A nanobody against the GGDEF domain of NbdA, one replacement at a time

A phenylalanine juts from a strand in the GGDEF domain of NbdA, a cyclic di-GMP phosphodiesterase from Pseudomonas aeruginosa. It marks the site considered here, a largely hydrophobic patch of strands and helices with several charged residues among them. The binder is a 122-residue nanobody. Every structure below is a prediction, and every effect comes from comparing computed interfaces, with nothing measured.

The target sequence: KGLAVMFLDLDHFKRINDSLGHDSGDQLLKIVSERIRSVLRDSDVVARFAGDEFCVLADLTQDHEAHILSQRLMQKMKEPIALDGRTLVMTASVGVSLYPNDGEQCEELLKNAGLALHQSKACGRNNAQFFSR

The starting nanobody: EVQVVESGGGLVQPGGSLRLSCAASGFSFSEGIVIIGWYRQAPGNQHERVAIILNNGFTNYPDSVKGRFTISRDNAKNTGYLQMNSLKSEDTAVYYCATTRIFSPSRFKEYWGQGTQVTVSS

In silico complex, binder last:
């Protein structure tokens, strides 16, 4: 039985928040949180960290489920958001590590998901990267 | 001030059972991502992880205890548990609870208890 650890950052959230004001930025983060939960099972967990960062923990029965989940998350994030009379489209960068192949310890899994997130941003954002050695 | 306190250790005969508790204060298991782990160290041996449990209920055990030990958590009580069954003399060690709070991909904090002795002896 496997586990996916996913870190997700909203692309360019700081610029959007600065241009729209904090009230609109908070509303956007709430919408995003609900979207992430909508593609997860009851046993999966999402938590928001400082600002625009999210962590997802998802159980895997089969290895390919992590790819499917990452694609569902990316697709859901691209849906237009109606906010303050405007229509916004946002993207996200996602980094994924998989137990046990990418680490057997929690610290290693977290680090490797973080490295994959960094790779996602370096490759132009708006993509999901799986950790590889 | 974050504190982690273990309890439930003691002397038990081979084949017996013990239940260890890990009570945390200063933060909530229900906030964010919290990983609870149990570790042990016997004199002259290396430190060994014996169980972890994540917020979503994912658990992992080394082969040495798989099938005999069960980790669980009660987020409302801010307490983790290790049920140890079919104990063997090789399980004799000081058992430590560690809780890990995750703040970002690169920032997390581990909090360790002081340990509780488990002795398995005829």
């Amino acid at each position: 039985k496997g586990l996916a650890v996913m870190f997700l950052d909203l692309d360019h959230f700081k610029r959007i928040n600065d241009s729209l004001g904090h009230d609109s930025g908070d509303q956007l983060l709430k919408i995003v949180s609900e979207r992430i939960r909508s593609v997860l099972r009851d046993s999966d967990v999402v938590a928001r960290f400082a600002g625009d960062e999210f962590c997802v923990l998802a159980d895997l029965t089969q290895d390919h489920e992590a790819h499917i989940l990452s694609q569902r998350l990316m697709q859901k994030m691209k849906e237009p958001i109606a906010l303050d009379g405007r229509t916004l489209v946002m993207t996200a960068s996602v980094g994924v590590s998989l137990y046990p192949n990418d680490g057997e310890q929690c610290e290693e899994l977290l680090k490797n998901a973080g490295l994959a997130l960094h790779q996602s941003k370096a490759c132009g954002r708006n993509n999901a990267q799986f950790f590889s050695r | 001030e974050v504190q982690v306190v273990e309890s439930g250790g003691g002397l038990v005969q081979p084949g017996g059972s013990l239940r260890l508790s890990c009570a945390a204060s200063g933060f909530s298991f229900s906030e964010g991502i919290v990983i609870i782990g149990w570790y042990r160290q016997a004199p002259g041996n290396q430190h060994e992880r014996v169980a972890i449990i994540l917020n979503n209920g994912f658990t992992n055990y080394p082969d040495s205890v798989k099938g005999r030990f069960t980790i669980s958590r009660d987020n409302a009580k801010n307490t983790g548990y290790l049920q140890m069954n079919s104990l063997k003399s090789e399980d004799t060690a000081v058992y430590y609870c560690a809780t890990t709070r995750i703040f970002s991909p690169s920032r997390f904090k581990e909090y360790w208890g002081q340990g509780t002795q488990v002795t398995v002896s005829s």

Residues are numbered sequentially along each chain, without an antibody numbering scheme. At the start, the binder's Ile33 in CDR1 and Ile102 in CDR3 both rest against that phenylalanine, the target's Phe49. CDR2 covers the target's Leu3, Val45, Leu57 and Tyr99, while CDR3 also reaches the helix carrying the target's Glu107 and Leu110. Each round makes one replacement in the baseline, meaning the best design so far, and is judged against it.

In round 1, N60D is predicted to leave the nanobody an equally good binder. Asn60 in CDR2 lies against the target's Tyr99 and hydrogen-bonds to it, and aspartate does the same. Either side chain can accept a hydrogen bond from a tyrosine hydroxyl, which may explain the tie. The baseline keeps Asn60.

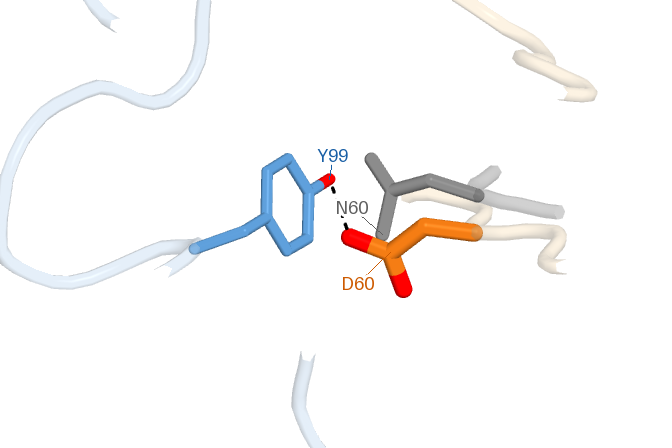
N60D beside the target's Tyr99, with the old side chain in gray, the new one in orange and target residues in blue. Here and below, any dashes link polar atoms that lie close in one sampled model; the discussion ignores those that don't recur across predictions.

Round 2's N56H probably impairs binding severely, going by the prediction. Asn56 in CDR2 sits against the target's Val45 and Leu57 and hydrogen-bonds to its Asp59. With histidine, the nanobody can no longer be placed reliably on the target. The ring may be unable to reproduce the fit of the small amide, and Asn56 stays.

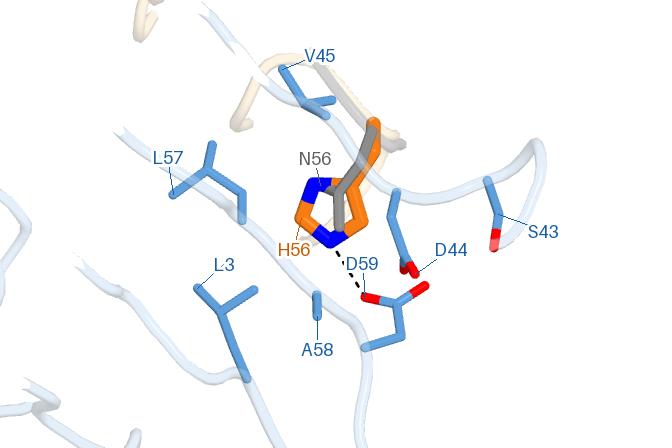
N56H among target residues including Val45, Leu57 and Asp59.

In round 3, F103W sharply lowers predicted binding. Phe103 in CDR3 only grazes the target's Phe49 and Ala50, yet the tryptophan variant yields no trustworthy complex. Such light contacts do not explain so large a loss, though a bulkier ring could disturb the shape of the loop. The replacement is dropped.

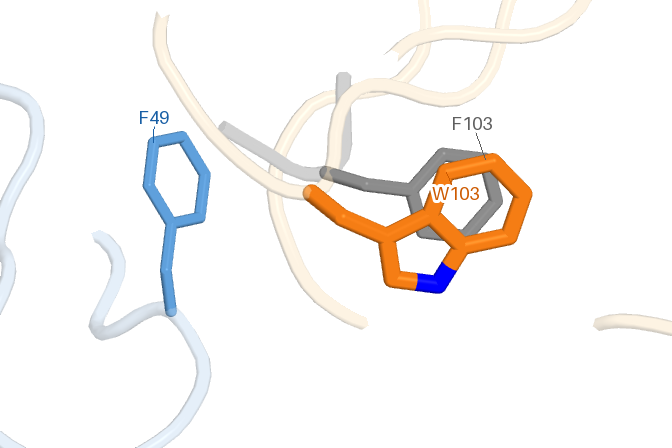
F103W next to the target's Phe49.

Introduced into the baseline in round 4, G32M produces a computed loss in binding. Gly32 in CDR1 brushes the target's Ala47, while methionine finds no lasting partner. Next door, the binder's Ile33 loses touch with the target's Phe49 and Cys55. Glycine may give the loop the freedom to seat its neighbor, and it is retained.

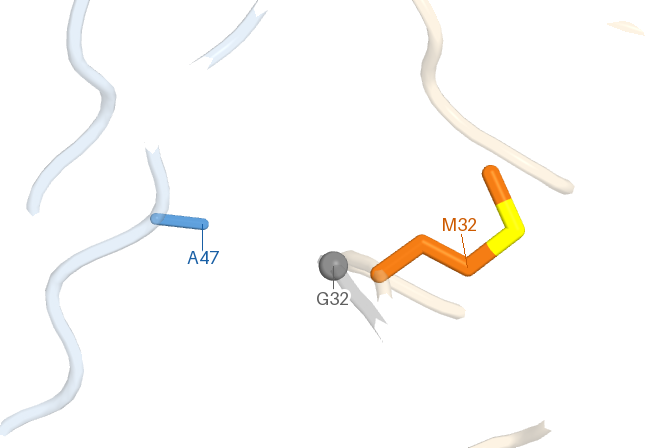
G32M near the target's Ala47.

Round 5's I35W is expected to leave the nanobody about as good a binder as before. Ile35 in CDR1 touches the target's Cys106, and tryptophan extends to Leu110 on the same helix. Meanwhile, the binder's Leu54 parts from the target's Leu57, and the binder's Asn56 from the target's Val45. Gains and losses seem to cancel, so Ile35 remains.

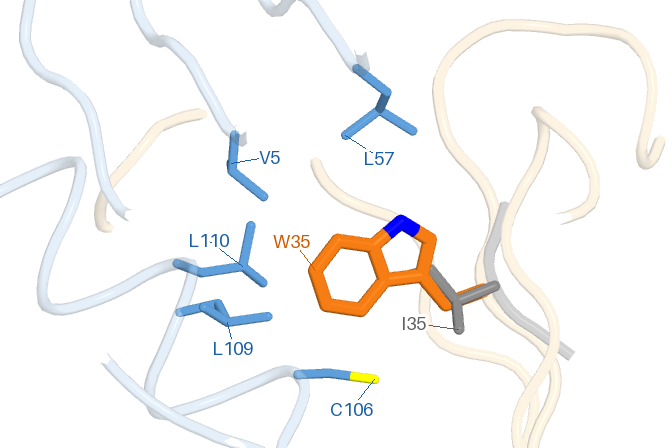
I35W with the target's Cys106, Leu110 and nearby residues.

In round 6, the prediction is that N55V greatly impairs binding. Asn55 in CDR2 leans on the target's Val45, which looks like a reasonable partner for another valine, but the variant has no dependable binding position. Asparagine tolerates turn geometries that branched valine resists, so the trouble may lie in the loop's backbone. The baseline is unchanged.

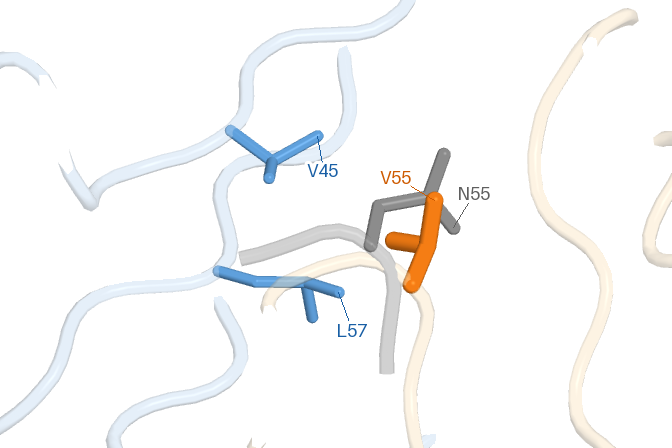
N55V beside the target's Val45 and Leu57.

Round 7 tries N56D, and here the replacement lowers modelled binding steeply. No convincing complex remains to compare with Asn56's contacts at the target's Val45, Leu57 and Asp59. Aspartate is nearly the same size, but it cannot donate a hydrogen bond and would bring a negative charge up to that Asp59, a plausible cause of the loss. Asn56 is kept.

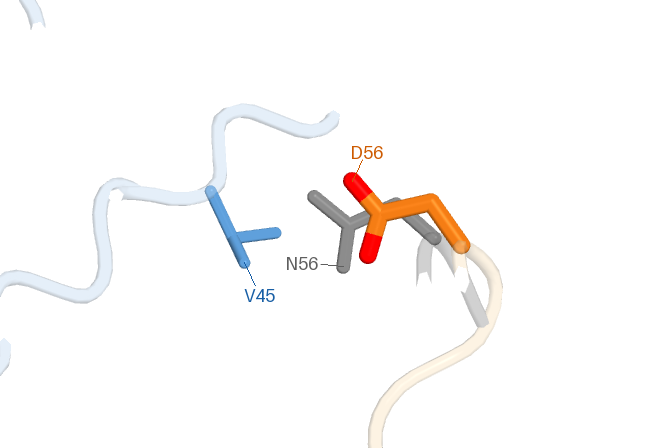
N56D near the target's Val45, with the old binder laid onto the new pose.

Placed in the baseline in round 8, I102L produces no net change in predicted binding. Ile102 meets the target's Phe49 and Leu110, and leucine adds its Phe7 and Cys55. However, the binder's Ile33 loses contact with Phe49, so leucine may simply redistribute the packing in a shared space. It is not carried forward.

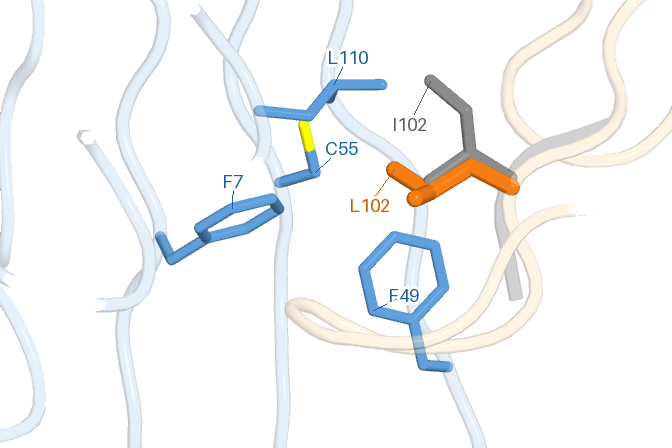
I102L among the target's Phe7, Phe49, Cys55 and Leu110.

In round 9, I33W leaves the nanobody a far weaker binder, as modelled. Ile33 nestles among Ala47, Phe49, Cys55 and Leu57 on the target's strands. With tryptophan, the way the two proteins meet becomes uncertain, which suggests that a hollow suited to isoleucine has no room for an indole ring. Ile33 stays.

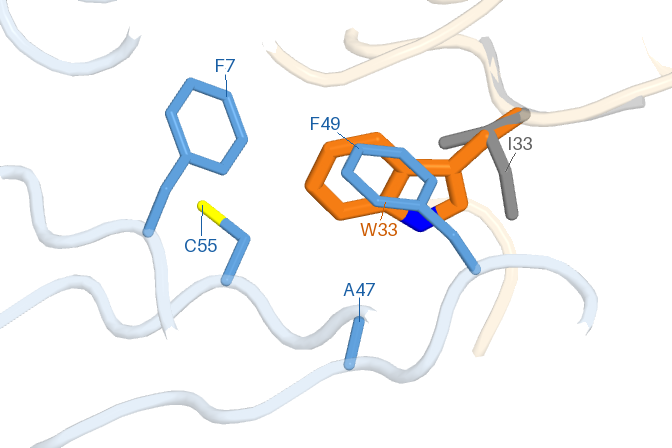
I33W with the target's Phe7, Ala47, Phe49 and Cys55, the old binder overlaid on the new pose.

Round 10's I102V probably improves binding, according to the prediction. Valine keeps isoleucine's contacts with the target's Phe49 and Leu110 despite being a carbon smaller. Elsewhere, the binder's Pro105 reaches the target's Gly114, and the binder's Asn60 stops resting on the target's Tyr99. CDR3 may settle a little differently, but the contacts offer no clear explanation. I102V joins the baseline.

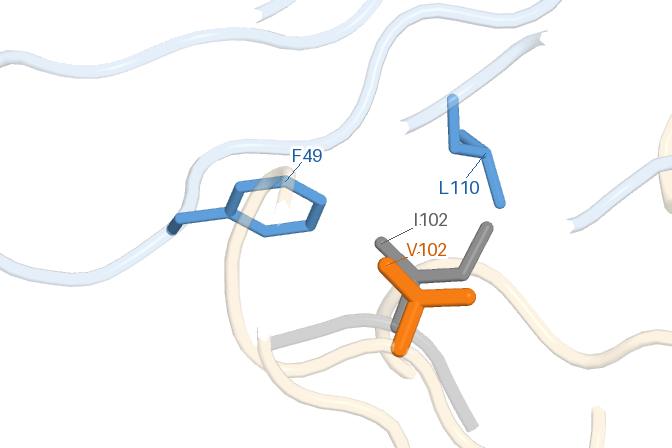
I102V against the target's Phe49 and Leu110.

In round 11, E110L lowers computed binding slightly. The binder's Glu110 in CDR3 lies near the target's Glu107, and leucine removes that pairing of like charges while making only glancing contact itself. The binder's Thr100 also gains a hydrogen bond to that glutamate, and its Pro105 shifts from the target's Gly114 to Phe49. These changes do not account for the dip. Glu110 remains.

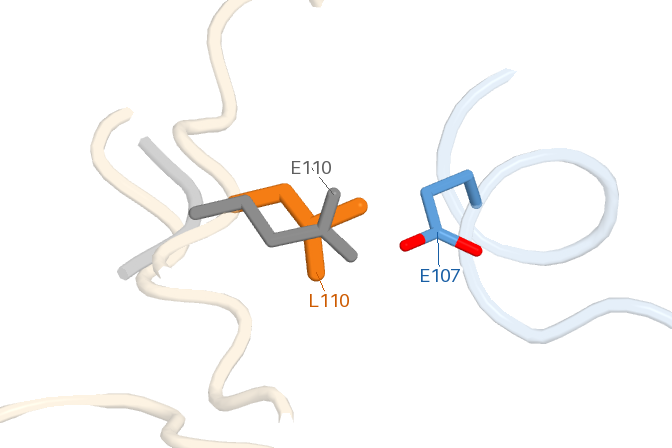
E110L near the target's Glu107.

Added to the baseline in round 12, F108W brings no net change in expected binding. Either ring at this CDR3 position lies across the target's Glu107, Leu110 and Lys111. Arg49 in the binder's framework gains a salt bridge to that Glu107, but the binder's Val102 slips off the target's Leu110, perhaps offsetting it. The baseline keeps Phe108.

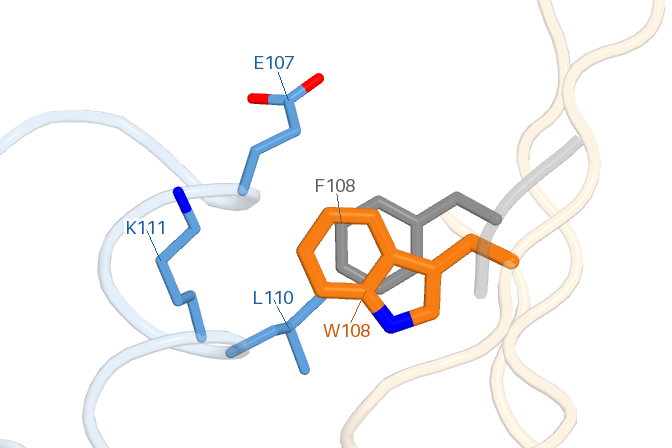
F108W over the target's Glu107, Leu110 and Lys111.

Round 13's N56F is predicted to leave the nanobody a much weaker binder. Phenylalanine might seem to suit the target's Val45 and Leu57, but it cannot supply asparagine's hydrogen bond to the target's Asp59, and no reliable complex emerges. Together with histidine and aspartate, it suggests that this position needs a small, neutral hydrogen bond donor. Asn56 stays.

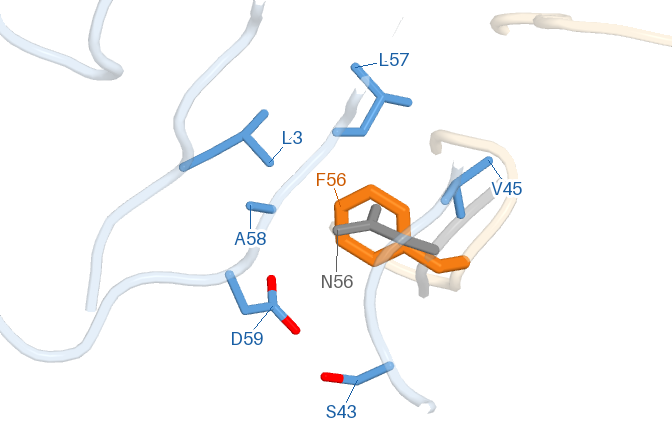
N56F among target residues including Leu3, Val45, Leu57 and Asp59.

In round 14, P105L is expected to impair binding badly. Pro105 in CDR3 touches the target's Phe7 and Gly114. Leucine keeps Phe7 and trades Gly114 for the target's Glu53 and Leu117, so a shortage of contacts is no explanation. Proline restrains the backbone and may hold CDR3 in a useful shape. It stays in the baseline.

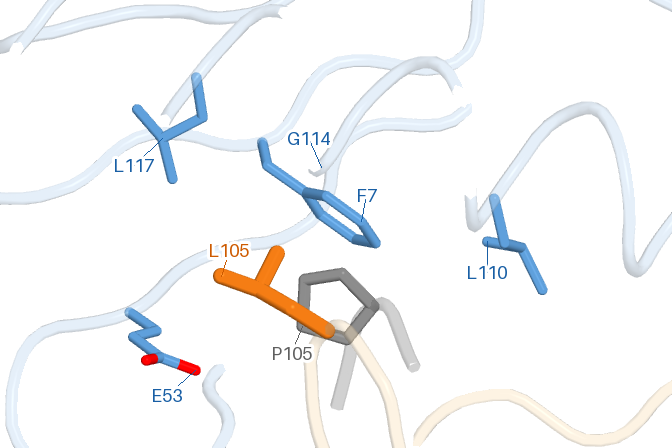
P105L with the target's Phe7, Glu53, Leu110, Gly114 and Leu117.

Round 15 tries L54F, and here the replacement raises predicted binding by a wide margin. In the current baseline, Leu54 in CDR2 touches the target's Leu57 and Cys106. Phenylalanine spans from Leu3 and Leu57 on the target's strands to Leu109 on its helix, and the broad ring probably fills this leucine-lined space more fully.

The surroundings adjust too. The binder's Ile35 reaches the target's Leu110, and the binder's Arg49 exchanges its hydrogen bond to the target's Gln105 for bonds to Tyr99 and the backbone of Glu104. L54F is carried forward alongside I102V.

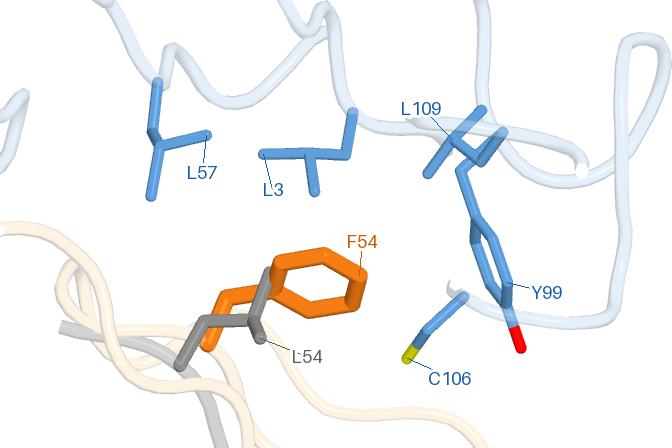
L54F among the target's Leu3, Leu57, Tyr99, Cys106 and Leu109.

Introduced into this new baseline in round 16, E110L produces no net change in modelled binding. The binder's Glu110 now has no consistent target contact, and leucine again just skims the target's Glu107. The position appears too peripheral for a hydrophobic side chain to help in either background, and the glutamate is retained.

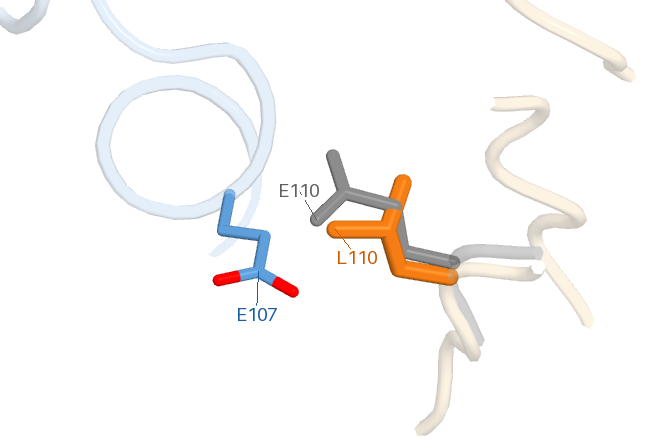
E110L shown with the target's Glu107.

In round 17, F58S leaves the nanobody a far weaker binder in the prediction. Phe58 in CDR2 spreads over the target's Lys1, Gly2, Leu3, Asp59 and Tyr99. Serine offers only a hydrogen bond to that Asp59, and the binder's Phe54 and Asn56 both come away from the target's Leu57. A polar link apparently cannot make up for the ring's broad cover. Phe58 stays.

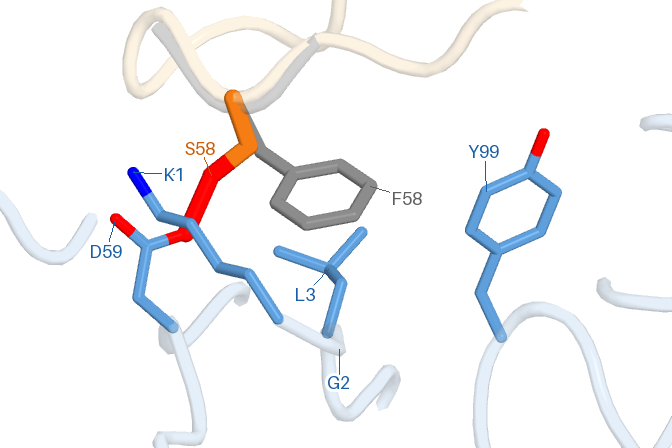
F58S beside the target's Lys1, Gly2, Leu3, Asp59 and Tyr99.

Round 18's V102L probably makes no difference to binding, as computed. Val102 by now touches the target's Phe7, Phe49 and Leu110. Leucine adds the target's Cys55, while the binder's Thr100 loses the target's Cys106. As in round 8, leucine's extra reach brings no evident benefit, and valine remains.

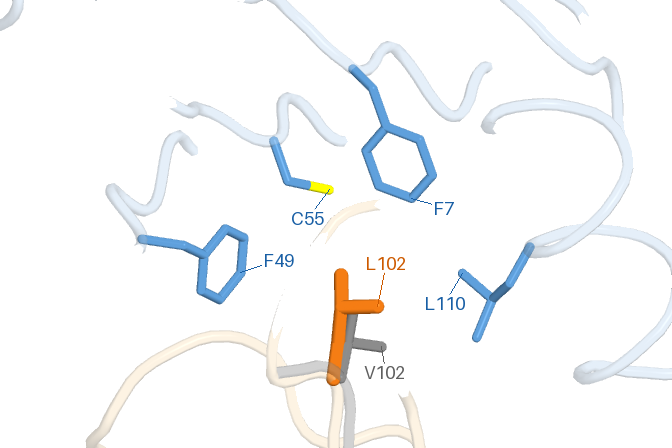
V102L among the target's Phe7, Phe49, Cys55 and Leu110.

In round 19, F108R raises predicted binding slightly. Phe108 lies on the target's Glu107, Leu110 and Lys111. Arginine gives up the lysine, still rests against the glutamate and leucine, and forms a salt bridge with Glu107. Its long stem likely stands in for part of the ring while its positive tip complements the acid. F108R enters the baseline.

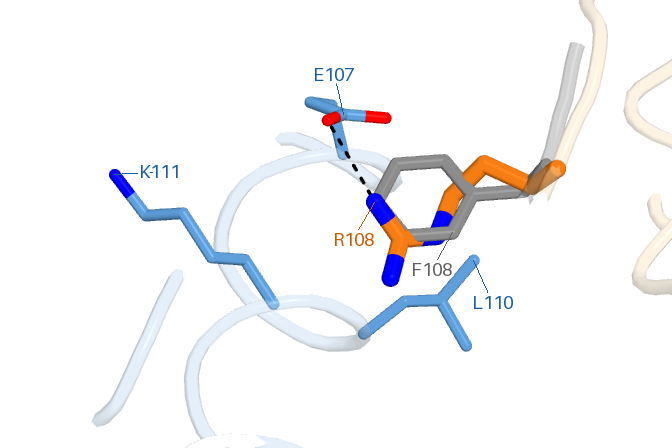
F108R with the target's Glu107, Leu110 and Lys111.

The best design of the series is therefore L54F+I102V+F108R. It is predicted to bind far better than the start, and its interface is modelled with confidence.

Its sequence: EVQVVESGGGLVQPGGSLRLSCAASGFSFSEGIVIIGWYRQAPGNQHERVAIIFNNGFTNYPDSVKGRFTISRDNAKNTGYLQMNSLKSEDTAVYYCATTRVFSPSRRKEYWGQGTQVTVSS

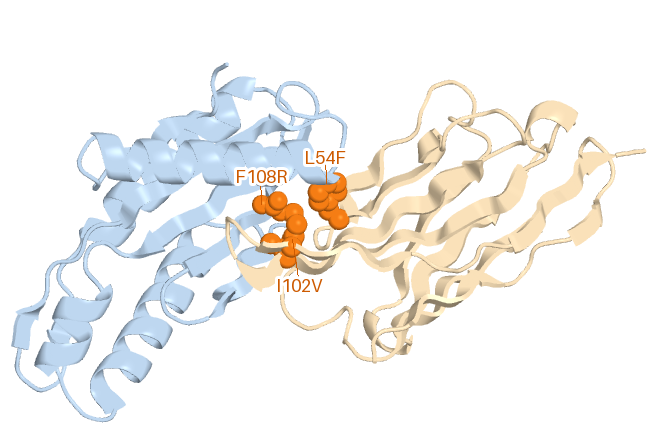
The whole final complex, with the target in pale blue, the binder in pale orange and the side chains of L54F+I102V+F108R as orange spheres.

Against this target, the predictions favor well-fitted hydrophobic side chains supported by a few polar links. In CDR2, they favor phenylalanine at position 54, among the target's Leu3, Leu57 and Leu109, and at position 58, over its Leu3 and Tyr99. Around the target's Phe49, they favor compact aliphatic residues: isoleucine at binder position 33 and valine at 102, where leucine does about as well once Phe54 is present. The preferred polar links run from the binder's Asn56 to the target's Asp59 and, more modestly, from the binder's Arg108 to the target's Glu107.

The same predictions argue against tryptophan at binder positions 33 and 103, a ring or an acid at 56, and a small polar residue at 58. They also favor keeping the binder's Gly32, Asn55 and Pro105, which may matter as much for loop shape as for contact. Extra bulk at binder positions 35 and 108, an acid at 60 and leucine at 110 bring no predicted gain. A larger side chain seems to help only where the target has room for it and the neighboring binder residues can stay seated.